Side-chain replacements in an antibody Fv modelled against the protease Prp

Prp is a bacterial cysteine protease that trims a ribosomal protein. The site studied here lay mainly on its strands, extending over neighbouring loops and a helix.

Target sequence: MTSAKLTSKRDEQGKITYALDIKEHADESHVCFAISTLVHTVSDMVERLESSIDINPGDVVISFTSHPDNVNEMIYARIIYTFACKMLTILEEGYPKNIKVIMP

Starting Fv: VH: QVHLQQSGAELLRPGTSVKMSCKASGYTYTHDKMGWTKQRPGHGLEWIGDILTVLDKVNYNEKFKGKATLTADKSSSTAYMQFSSLTSEDSAIYYCARERLLTKKYYIPDYWGQGTSVTVSS VL: DIILTQDELSNPVTSGESVSISCRSSKSLVDMFRHNRLNWFLQRPGQSPQLLIYLASRRASGVSDRFSGSGSGTDFTLEISRVKAEDVGVYYCQQTYDRPYTFGGGTKLEIK

Backbone model:
């Protein structure tokens, strides 16, 4: 079963750090393809942000930060995060025994 | 200039705990990790784990899970490693290393502390 | 766990010569971005490890161009040209493809 944890946290300066923390096991091939595509896409999109990508087989952490004094950056980062959340929840609806989405 | 200052040598009895520190200076980071590595004579280097301080996310080598505890204090730029239930096999030099984020994708252990020598007397 | 195997050098090296140090991995180290996740370190006597090469072939900042890394997949080589006294120590490879990030057993370089 794949677990996908999605977080966002605002600090006292107004910076928002987003994180995708994805752990996967041997699983349904449709879920594996979707996760791989999401990881590649998000990784490429966050390169122009303050960000990090820690990818290992079955364990991916992507984090990216928006700064409050750059409105375009704030919008861009939020859109990436929102897209990832929606894609993962749609995937969970289609494969509820293969993926669990956690948004604390 | 980047500097990692580790805490001093420790001489400890079996069954006790030790908490060692690694103070970072000379860089600003939000997405770097701090890694920890064990070196015993004749056993080479063993990765213990690392901590991504921006998320307080710790990754352990399974061999050290339950034995080692990695923490960090952002306000003092200090990472900590605590070892519990010490045995003579824990006698080693322990290094911290900055795992610097390169090109947003790769963590590179580019600066190492001087090492903390731990001796567990039997 | 990924096992890295390093061969021993059979003889001390003459100053000024070239030497090759091998590292073989039990699994391919090529990641999803097509990069080889292998580092090389030198640990001089009494010192902390020093990063020489990352991503199999890229020199770390401040490292002499006498050091070069090559290889892909499971087989990797560190080349040291014009060996100097300062190159004496133990050379370790490390993979960062999958946790735990394991090291090779080390290859000791001595000068005769």
């Amino acid at each position: 079963m794949t677990s996908a944890k999605l977080t966002s946290k605002r600090d006292e300066q107004g910076k928002i750090t987003y994180a995708l923390d994805i752990k996967e096991h041997a699983d349904e091939s449709h879920v594996c393809f979707a996760i791989s595509t999401l990881v590649h896409t998000v990784s490429d999109m966050v390169e122009r942000l303050e960000s990090s990508i820690d990818i290992n087989p079955g364990d991916v952490v992507i984090s990216f930060t928006s700064h409050p004094d750059n409105v375009n950056e704030m919008i861009y980062a939020r859109i990436i995060y929102t897209f990832a959340c929606k894609m993962l929840t749609i995937l969970e609806e289609g494969y509820p025994k293969n993926i669990k989405v956690i948004m604390p | 200039q980047v500097h990692l200052q580790q805490s001093g040598a420790e001489l400890l009895r079996p069954g006790t705990s030790v908490k060692m520190s690694c103070k970072a200076s000379g860089y600003t980071y939000t997405h770097d990790k701090m890694g920890w590595t064990k070196q015993r004579p004749g056993h080479g280097l063993e990765w213990i784990g690392d901590i991504l301080t921006v998320l307080d996310k710790v990754n352990y080598n399974e061999k050290f899970k339950g034995k080692a505890t990695l923490t960090a204090d952002k306000s003092s730029s200090t990472a900590y490693m605590q070892f519990s239930s010490l045995t003579s096999e824990d006698s080693a030099i322990y290094y911290c290393a900055r795992e610097r984020l390169l090109t947003k994708k790769y963590y590179i252990p580019d600066y190492w502390g001087q090492g903390t020598s731990v001796t567990v007397s039997s | 766990d990924i096992i890295l195997t390093q061969d021993e050098l059979s003889n001390p090296v003459t100053s000024g010569e070239s030497v090759s140090i091998s590292c073989r991995s039990s699994k391919s180290l090529v990641d999803m971005f097509r990069h080889n996740r292998l580092n090389w370190f030198l640990q001089r006597p009494g010192q902390s490890p020093q990063l020489l090469i990352y991503l199999a072939s890229r020199r770390a900042s401040g490292v002499s161009d006498r050091f070069s890394g090559s290889g892909s997949g499971t087989d990797f080589t560190l080349e040291i040209s014009r060996v100097k006294a300062e190159d004496v120590g133990v050379y370790y490879c490390q993979q960062t493809y999958d946790r735990p990030y394991t090291f090779g057993g080390g290859t000791k370089l001595e000068i005769k």

The site centred on the stretch from E50 to P57, flanked by strand residues A19, D21, V61 and S63 and helix residues V39, H40, S43 and E47. Numbering runs sequentially along each chain, and residues without a heavy-chain or light-chain label belong to the target. All structures and binding effects described here were computed, not measured. Each candidate was built from, and compared with, the best design so far, termed the incumbent.

The first candidate carried heavy-chain L55A, shortening a CDR-H2 leucine that rested against A19 and S63. It scored below the starting design and had no reliable pose. Alanine was probably too short to cover this small patch of strand.

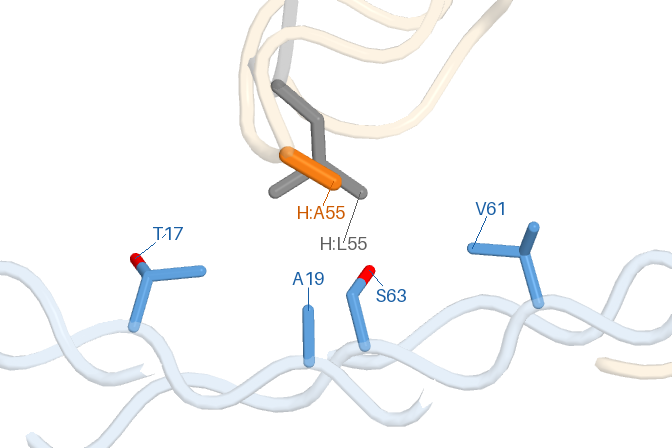
Heavy-chain L55A near T17, A19, V61 and S63, with the old side chain gray, the new one orange and target residues blue. Here and below, any dashes link polar atoms that lie close in one sampled model; only those that persist from model to model count as bonds in the text.

Heavy-chain K104L was next combined with light-chain Y101F. The lysine lay against E47 and hydrogen-bonded to the backbone at L49 and I53, while the tyrosine hydrogen-bonded to N56. The pair was predicted to be damaging, and the complex could not be placed with confidence. Both replacements removed polar groups, so either could have been responsible.

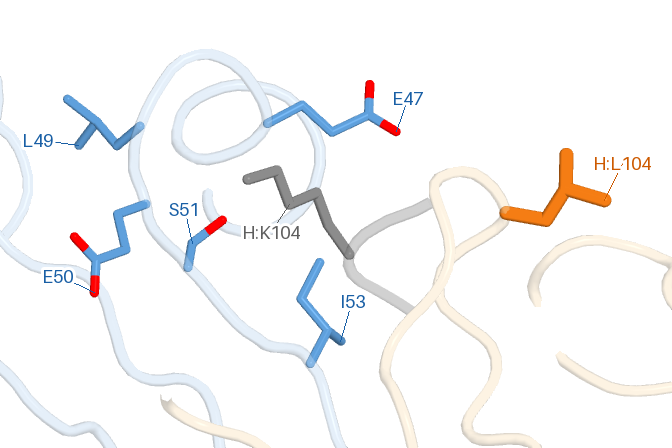
Heavy-chain K104L, laid onto the earlier pose, near E47, L49, E50, S51 and I53.

Heavy-chain K57S altered a lysine that formed a salt bridge with D21, touched V61 and sat near the like charge of K23. It came with light-chain F33M, at a ring contacting H40, S43 and I55. A weaker binder was expected, with no dependable pose. Losing the salt bridge or the ring's flat surface may have outweighed any relief of repulsion.

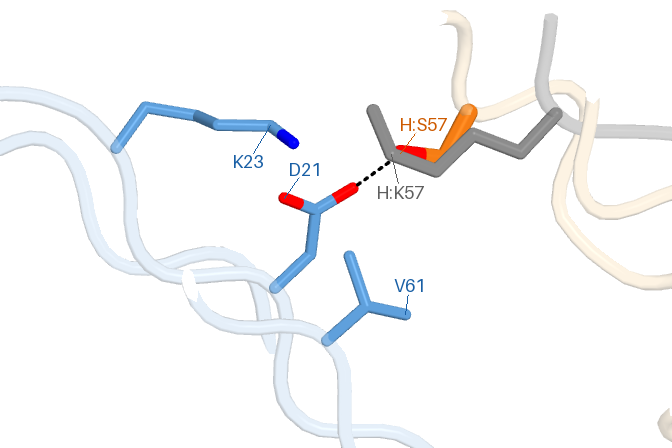
Heavy-chain K57S beside D21, K23 and V61.

In CDR-H1, heavy-chain H31P replaced a histidine that lay along E50, S51 and S52 and hydrogen-bonded to S52 and S63. This candidate scored below the incumbent, its binding mode unresolved. Proline cannot make those side-chain bonds and may also have distorted the loop.

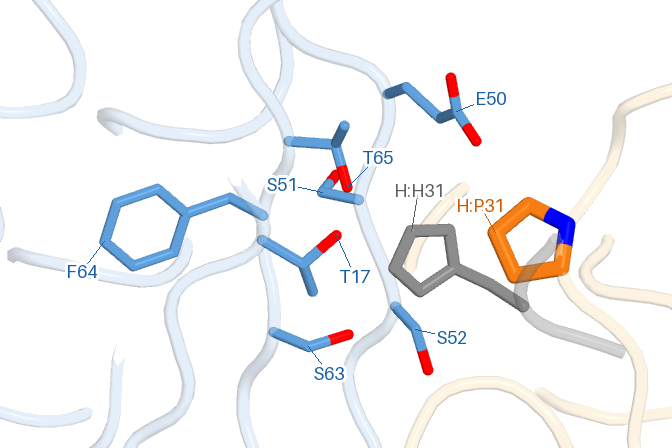
Heavy-chain H31P among T17, E50, S51, S52, S63, F64 and T65.

Heavy-chain L52M, at a position without steady contact, was joined by heavy-chain K57E, which reversed the charge facing D21 and K23. The prediction was for weaker binding, and no pose was trustworthy. Repulsion from D21 was a plausible cause, although the methionine was not tested separately.

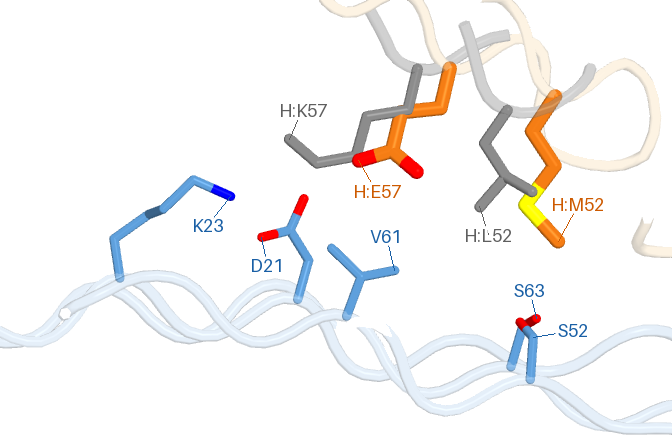
Heavy-chain K57E and L52M near D21, K23, S52, V61 and S63.

Heavy-chain V54A trimmed a valine that only grazed T17 and S63. The replacement was predicted to be damaging and left the pose uncertain. Such light contacts hardly explained this; the branched side chain may have helped shape CDR-H2.

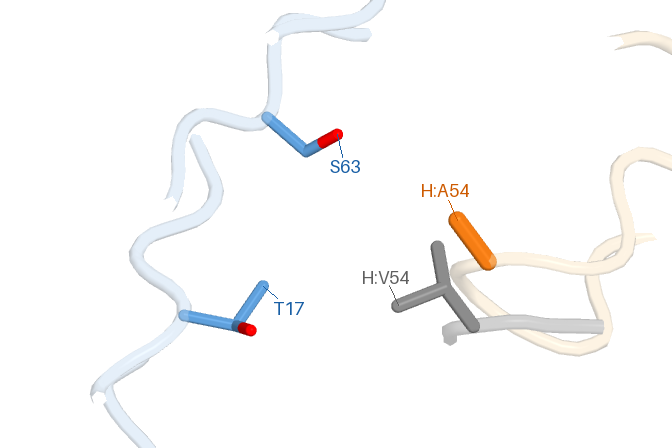
Heavy-chain V54A beside T17 and S63.

Heavy-chain T103N changed a threonine just within reach of E47, and light-chain M32R a methionine packed against V39, H40 and I55. Together they were predicted to be tolerated, scoring about level with the incumbent, which was retained. The asparagine made no steady contact. The arginine hydrogen-bonded to H40 and still touched it and I55, but not V39. Elsewhere, heavy-chain D56 gained a salt bridge with K9 and light-chain F33 left H40, so gains and losses may have cancelled.

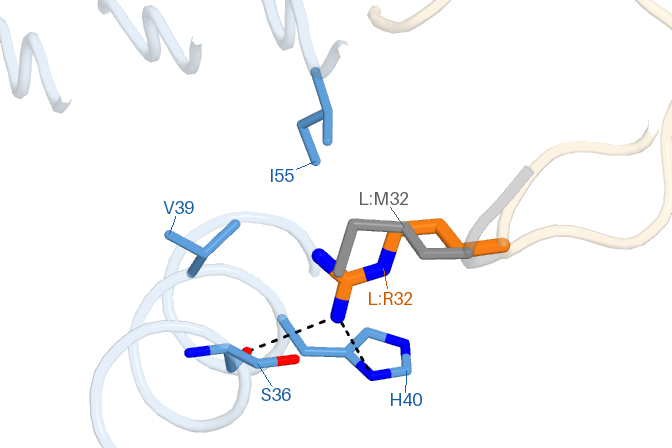
Light-chain M32R near S36, V39, H40 and I55.

Two CDR-H3 replacements followed: heavy-chain R100L, at an arginine with no lasting target contact, and heavy-chain T103G, at the threonine skimming E47. This candidate scored above the starting design and became the incumbent. Its contacts were essentially unchanged and offered no explanation, though the loop may have settled more readily into its bound shape.

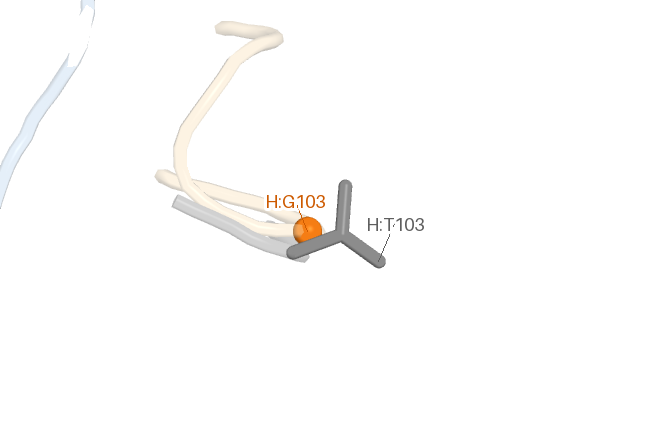
Heavy-chain T103G, with no target residue close enough to be drawn.

In CDR-L3, light-chain R99V was paired with light-chain Y101F. The arginine formed salt bridges with D54 and D59, both residues touched N56, and the tyrosine hydrogen-bonded to it. The result was expected to be a much weaker binder and had no credible pose. Stripping both charge and hydroxyl from this polar patch probably left it without partners.

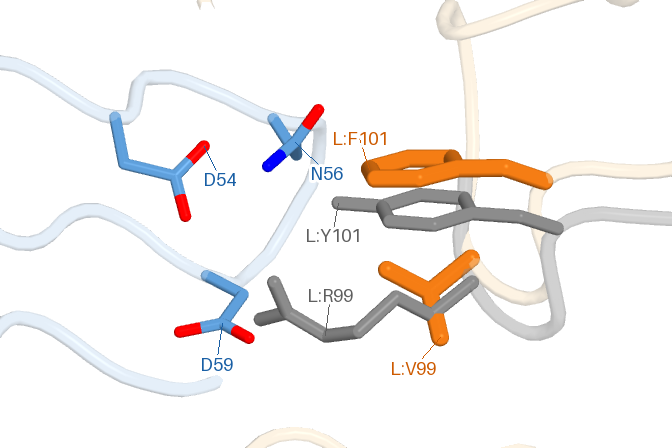
Light-chain R99V and Y101F facing D54, N56 and D59.

Heavy-chain L101Q put an amide in place of a leucine lying against S52. It was predicted to be advantageous and was carried forward. Glutamine kept that contact and added a hydrogen bond to the S51 backbone, which suggested that a polar side chain suited this serine-rich stretch. Heavy-chain K105 also gained a salt bridge with D44 and, like light-chain F33, contact with S43, while light-chain R37 lost its bond to the I55 backbone.

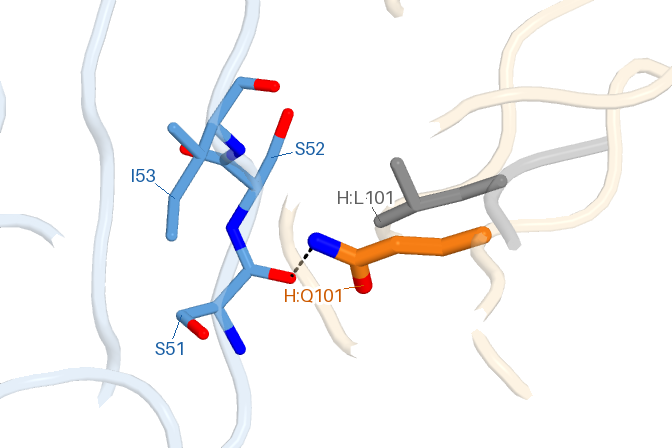
Heavy-chain L101Q beside S51, S52 and I53.

Light-chain Y101M was then tried alone, at the tyrosine that touched and hydrogen-bonded to N56. It scored far below the incumbent, and no convincing complex emerged. The tyrosine itself therefore appeared important. Methionine and the earlier phenylalanine both lacked its hydroxyl, although loss of the ring could also have mattered here.

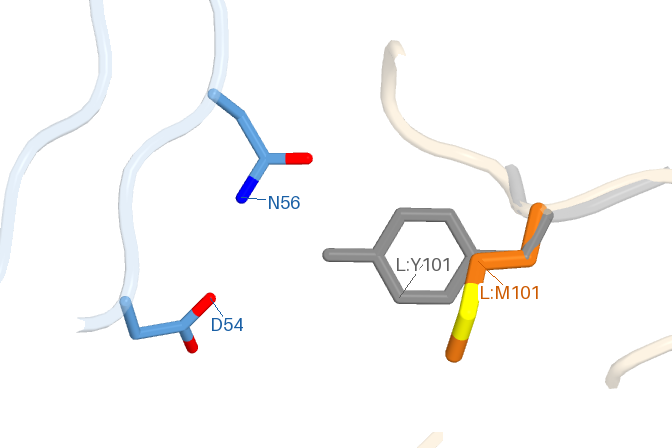
Light-chain Y101M, laid onto the earlier pose, near D54 and N56.

Heavy-chain V54F enlarged the valine bordering T17 and S63, and light-chain Y97W enlarged a tyrosine resting on P57. Much weaker binding was predicted, without a settled pose. Either bulky ring might have crowded the interface.

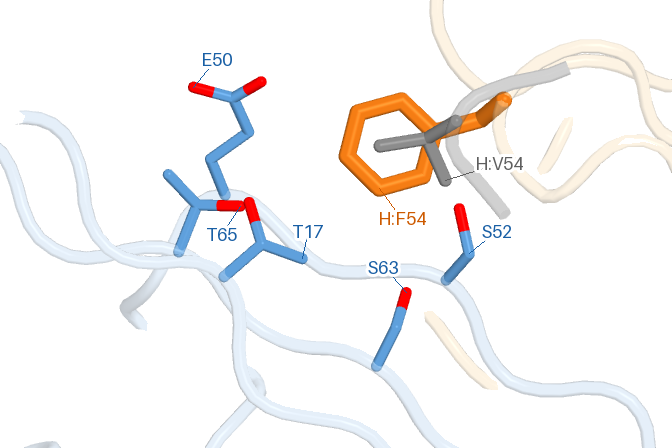
Heavy-chain V54F near T17, E50, S52, S63 and T65.

Light-chain Y97F removed the hydroxyl from the ring on P57, while light-chain R99Y replaced the arginine that engaged D54, D59 and N56. The combination was predicted to be severely damaging, and its placement was unreliable. Tyrosine, like valine before it, could not form salt bridges with the aspartates, but neither arginine replacement had been made alone.

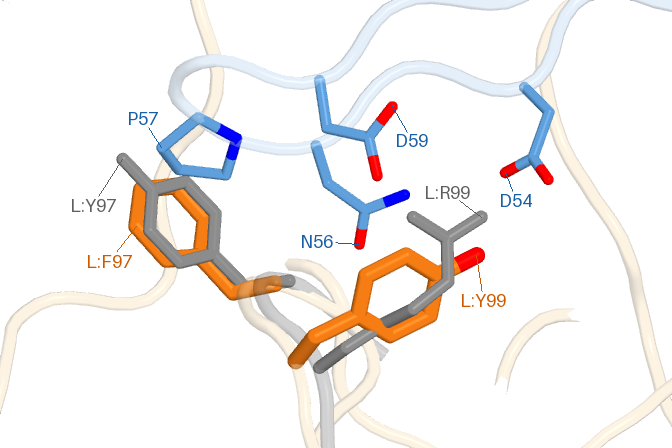
Light-chain R99Y and Y97F, laid onto the earlier pose, near D54, N56, P57 and D59.

Light-chain Y97F, at the P57 contact, was also combined with heavy-chain L52M, whose leucine now touched S52. This candidate scored far below the incumbent and yielded no secure pose. Although both replacements were conservative, each had appeared only in unfavourable pairs, so the cause remained open.

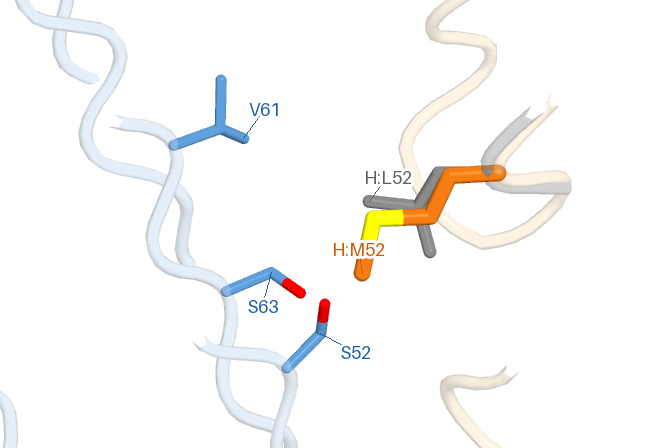
Heavy-chain L52M, laid onto the earlier pose, near S52, V61 and S63.

Heavy-chain D110I and light-chain T96D altered two CDR3 positions that had no steady contact with Prp. The candidate was expected to be a stronger binder and became the incumbent. Neither new residue engaged the target, so the effect was presumably indirect. Backbone hydrogen bonds appeared between heavy-chain T30 and E50, heavy-chain Q101 and I53, and light-chain R37 and I55, while heavy-chain H31 lost a bond to E50 and heavy-chain K104 lost one to I53.

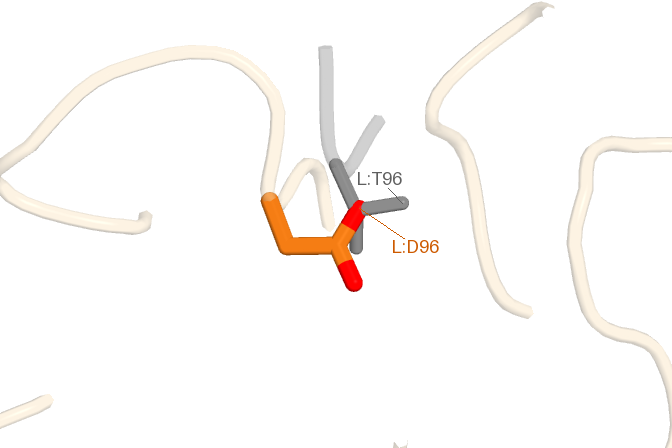
Light-chain T96D, with no target residue near enough to be drawn.

Heavy-chain Y106F changed a tyrosine without steady contact, and heavy-chain Y107K replaced one that hydrogen-bonded to S52 and lay across S52, I53 and D54. The pair scored above the incumbent and was adopted. Phenylalanine now packed against E50 and S51, whereas lysine held no steady contact. Heavy-chain K33 and L52 gained packing on D54, the latter also on V61, while heavy-chain T30 lost its bonds to E50 and heavy-chain Q101 its packing on S52. CDR-H3 seemed to have rearranged, and neither replacement could be credited alone.

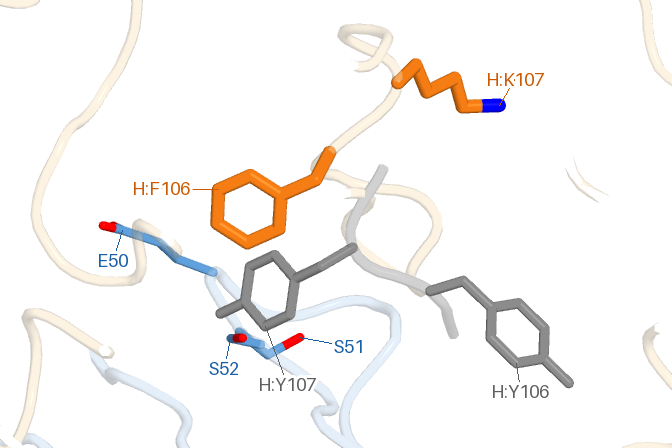
Heavy-chain Y107K and Y106F near E50, S51 and S52, with the old binder laid onto the new pose.

Heavy-chain Q101L and F106Y restored two original residues, replacing the glutamine now hydrogen-bonded to S52 and the ring on E50 and S51. This was predicted to be highly damaging. Leucine only brushed E47, and tyrosine made no steady contact. Packing was also lost between heavy-chain L52 and D54, heavy-chain K105 and R48, and light-chain M32 and H40. The rearranged loop probably depended on one or both of the replaced residues.

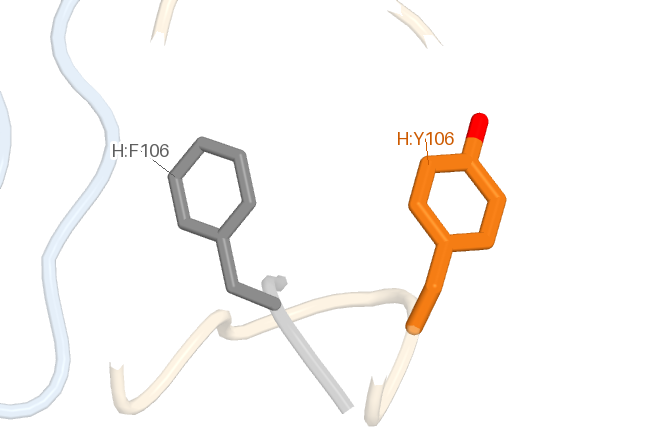
Heavy-chain F106Y, with the old binder laid onto the new pose and no target residue close enough to be drawn.

The best design overall thus combined heavy-chain R100L, L101Q, T103G, Y106F, Y107K and D110I with light-chain T96D. It scored far above the starting design, and its interface was modelled with confidence.

Final Fv: VH: QVHLQQSGAELLRPGTSVKMSCKASGYTYTHDKMGWTKQRPGHGLEWIGDILTVLDKVNYNEKFKGKATLTADKSSSTAYMQFSSLTSEDSAIYYCARELQLGKKFKIPIYWGQGTSVTVSS VL: DIILTQDELSNPVTSGESVSISCRSSKSLVDMFRHNRLNWFLQRPGQSPQLLIYLASRRASGVSDRFSGSGSGTDFTLEISRVKAEDVGVYYCQQDYDRPYTFGGGTKLEIK

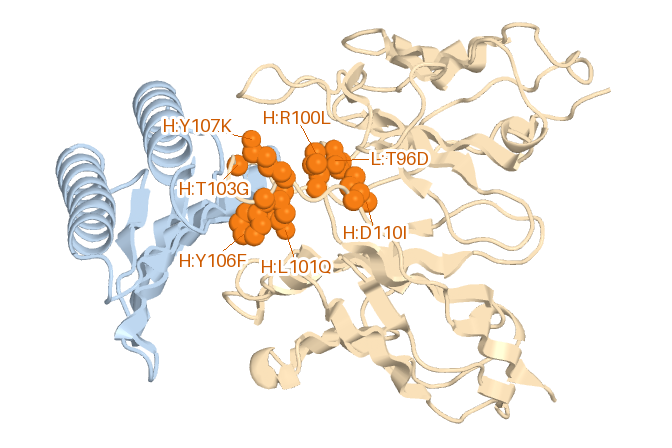
The final complex, with Prp pale blue, the Fv pale orange and side chains differing from the start as orange spheres.

Taken together, the predictions favoured a binder that followed the E50 to P57 stretch with polar and aromatic side chains. Around E50, S51 and S52, these were heavy-chain H31, which also hydrogen-bonded to S63 and T65, the amide of heavy-chain Q101 and the ring of heavy-chain F106. At N56, the preferred partner was light-chain Y101. Positive charge faced the aspartates, with heavy-chain K33 and light-chain R99 at D54 and heavy-chain K57 at D21 and D59, although the last two residues were varied only in pairs and the first not at all.

Nonpolar coverage came from heavy-chain V54 and L55 over S63 and A19, light-chain M32 and F33 over the helix and I55, and light-chain Y97 on P57. The predictions argued against shrinking heavy-chain V54 or L55, placing proline at heavy-chain position 31 or giving up light-chain Y101, and less directly against removing the positive charges or adding bulk at the edges. Room for improvement lay mostly in CDR-H3, including positions that never steadily touched the target.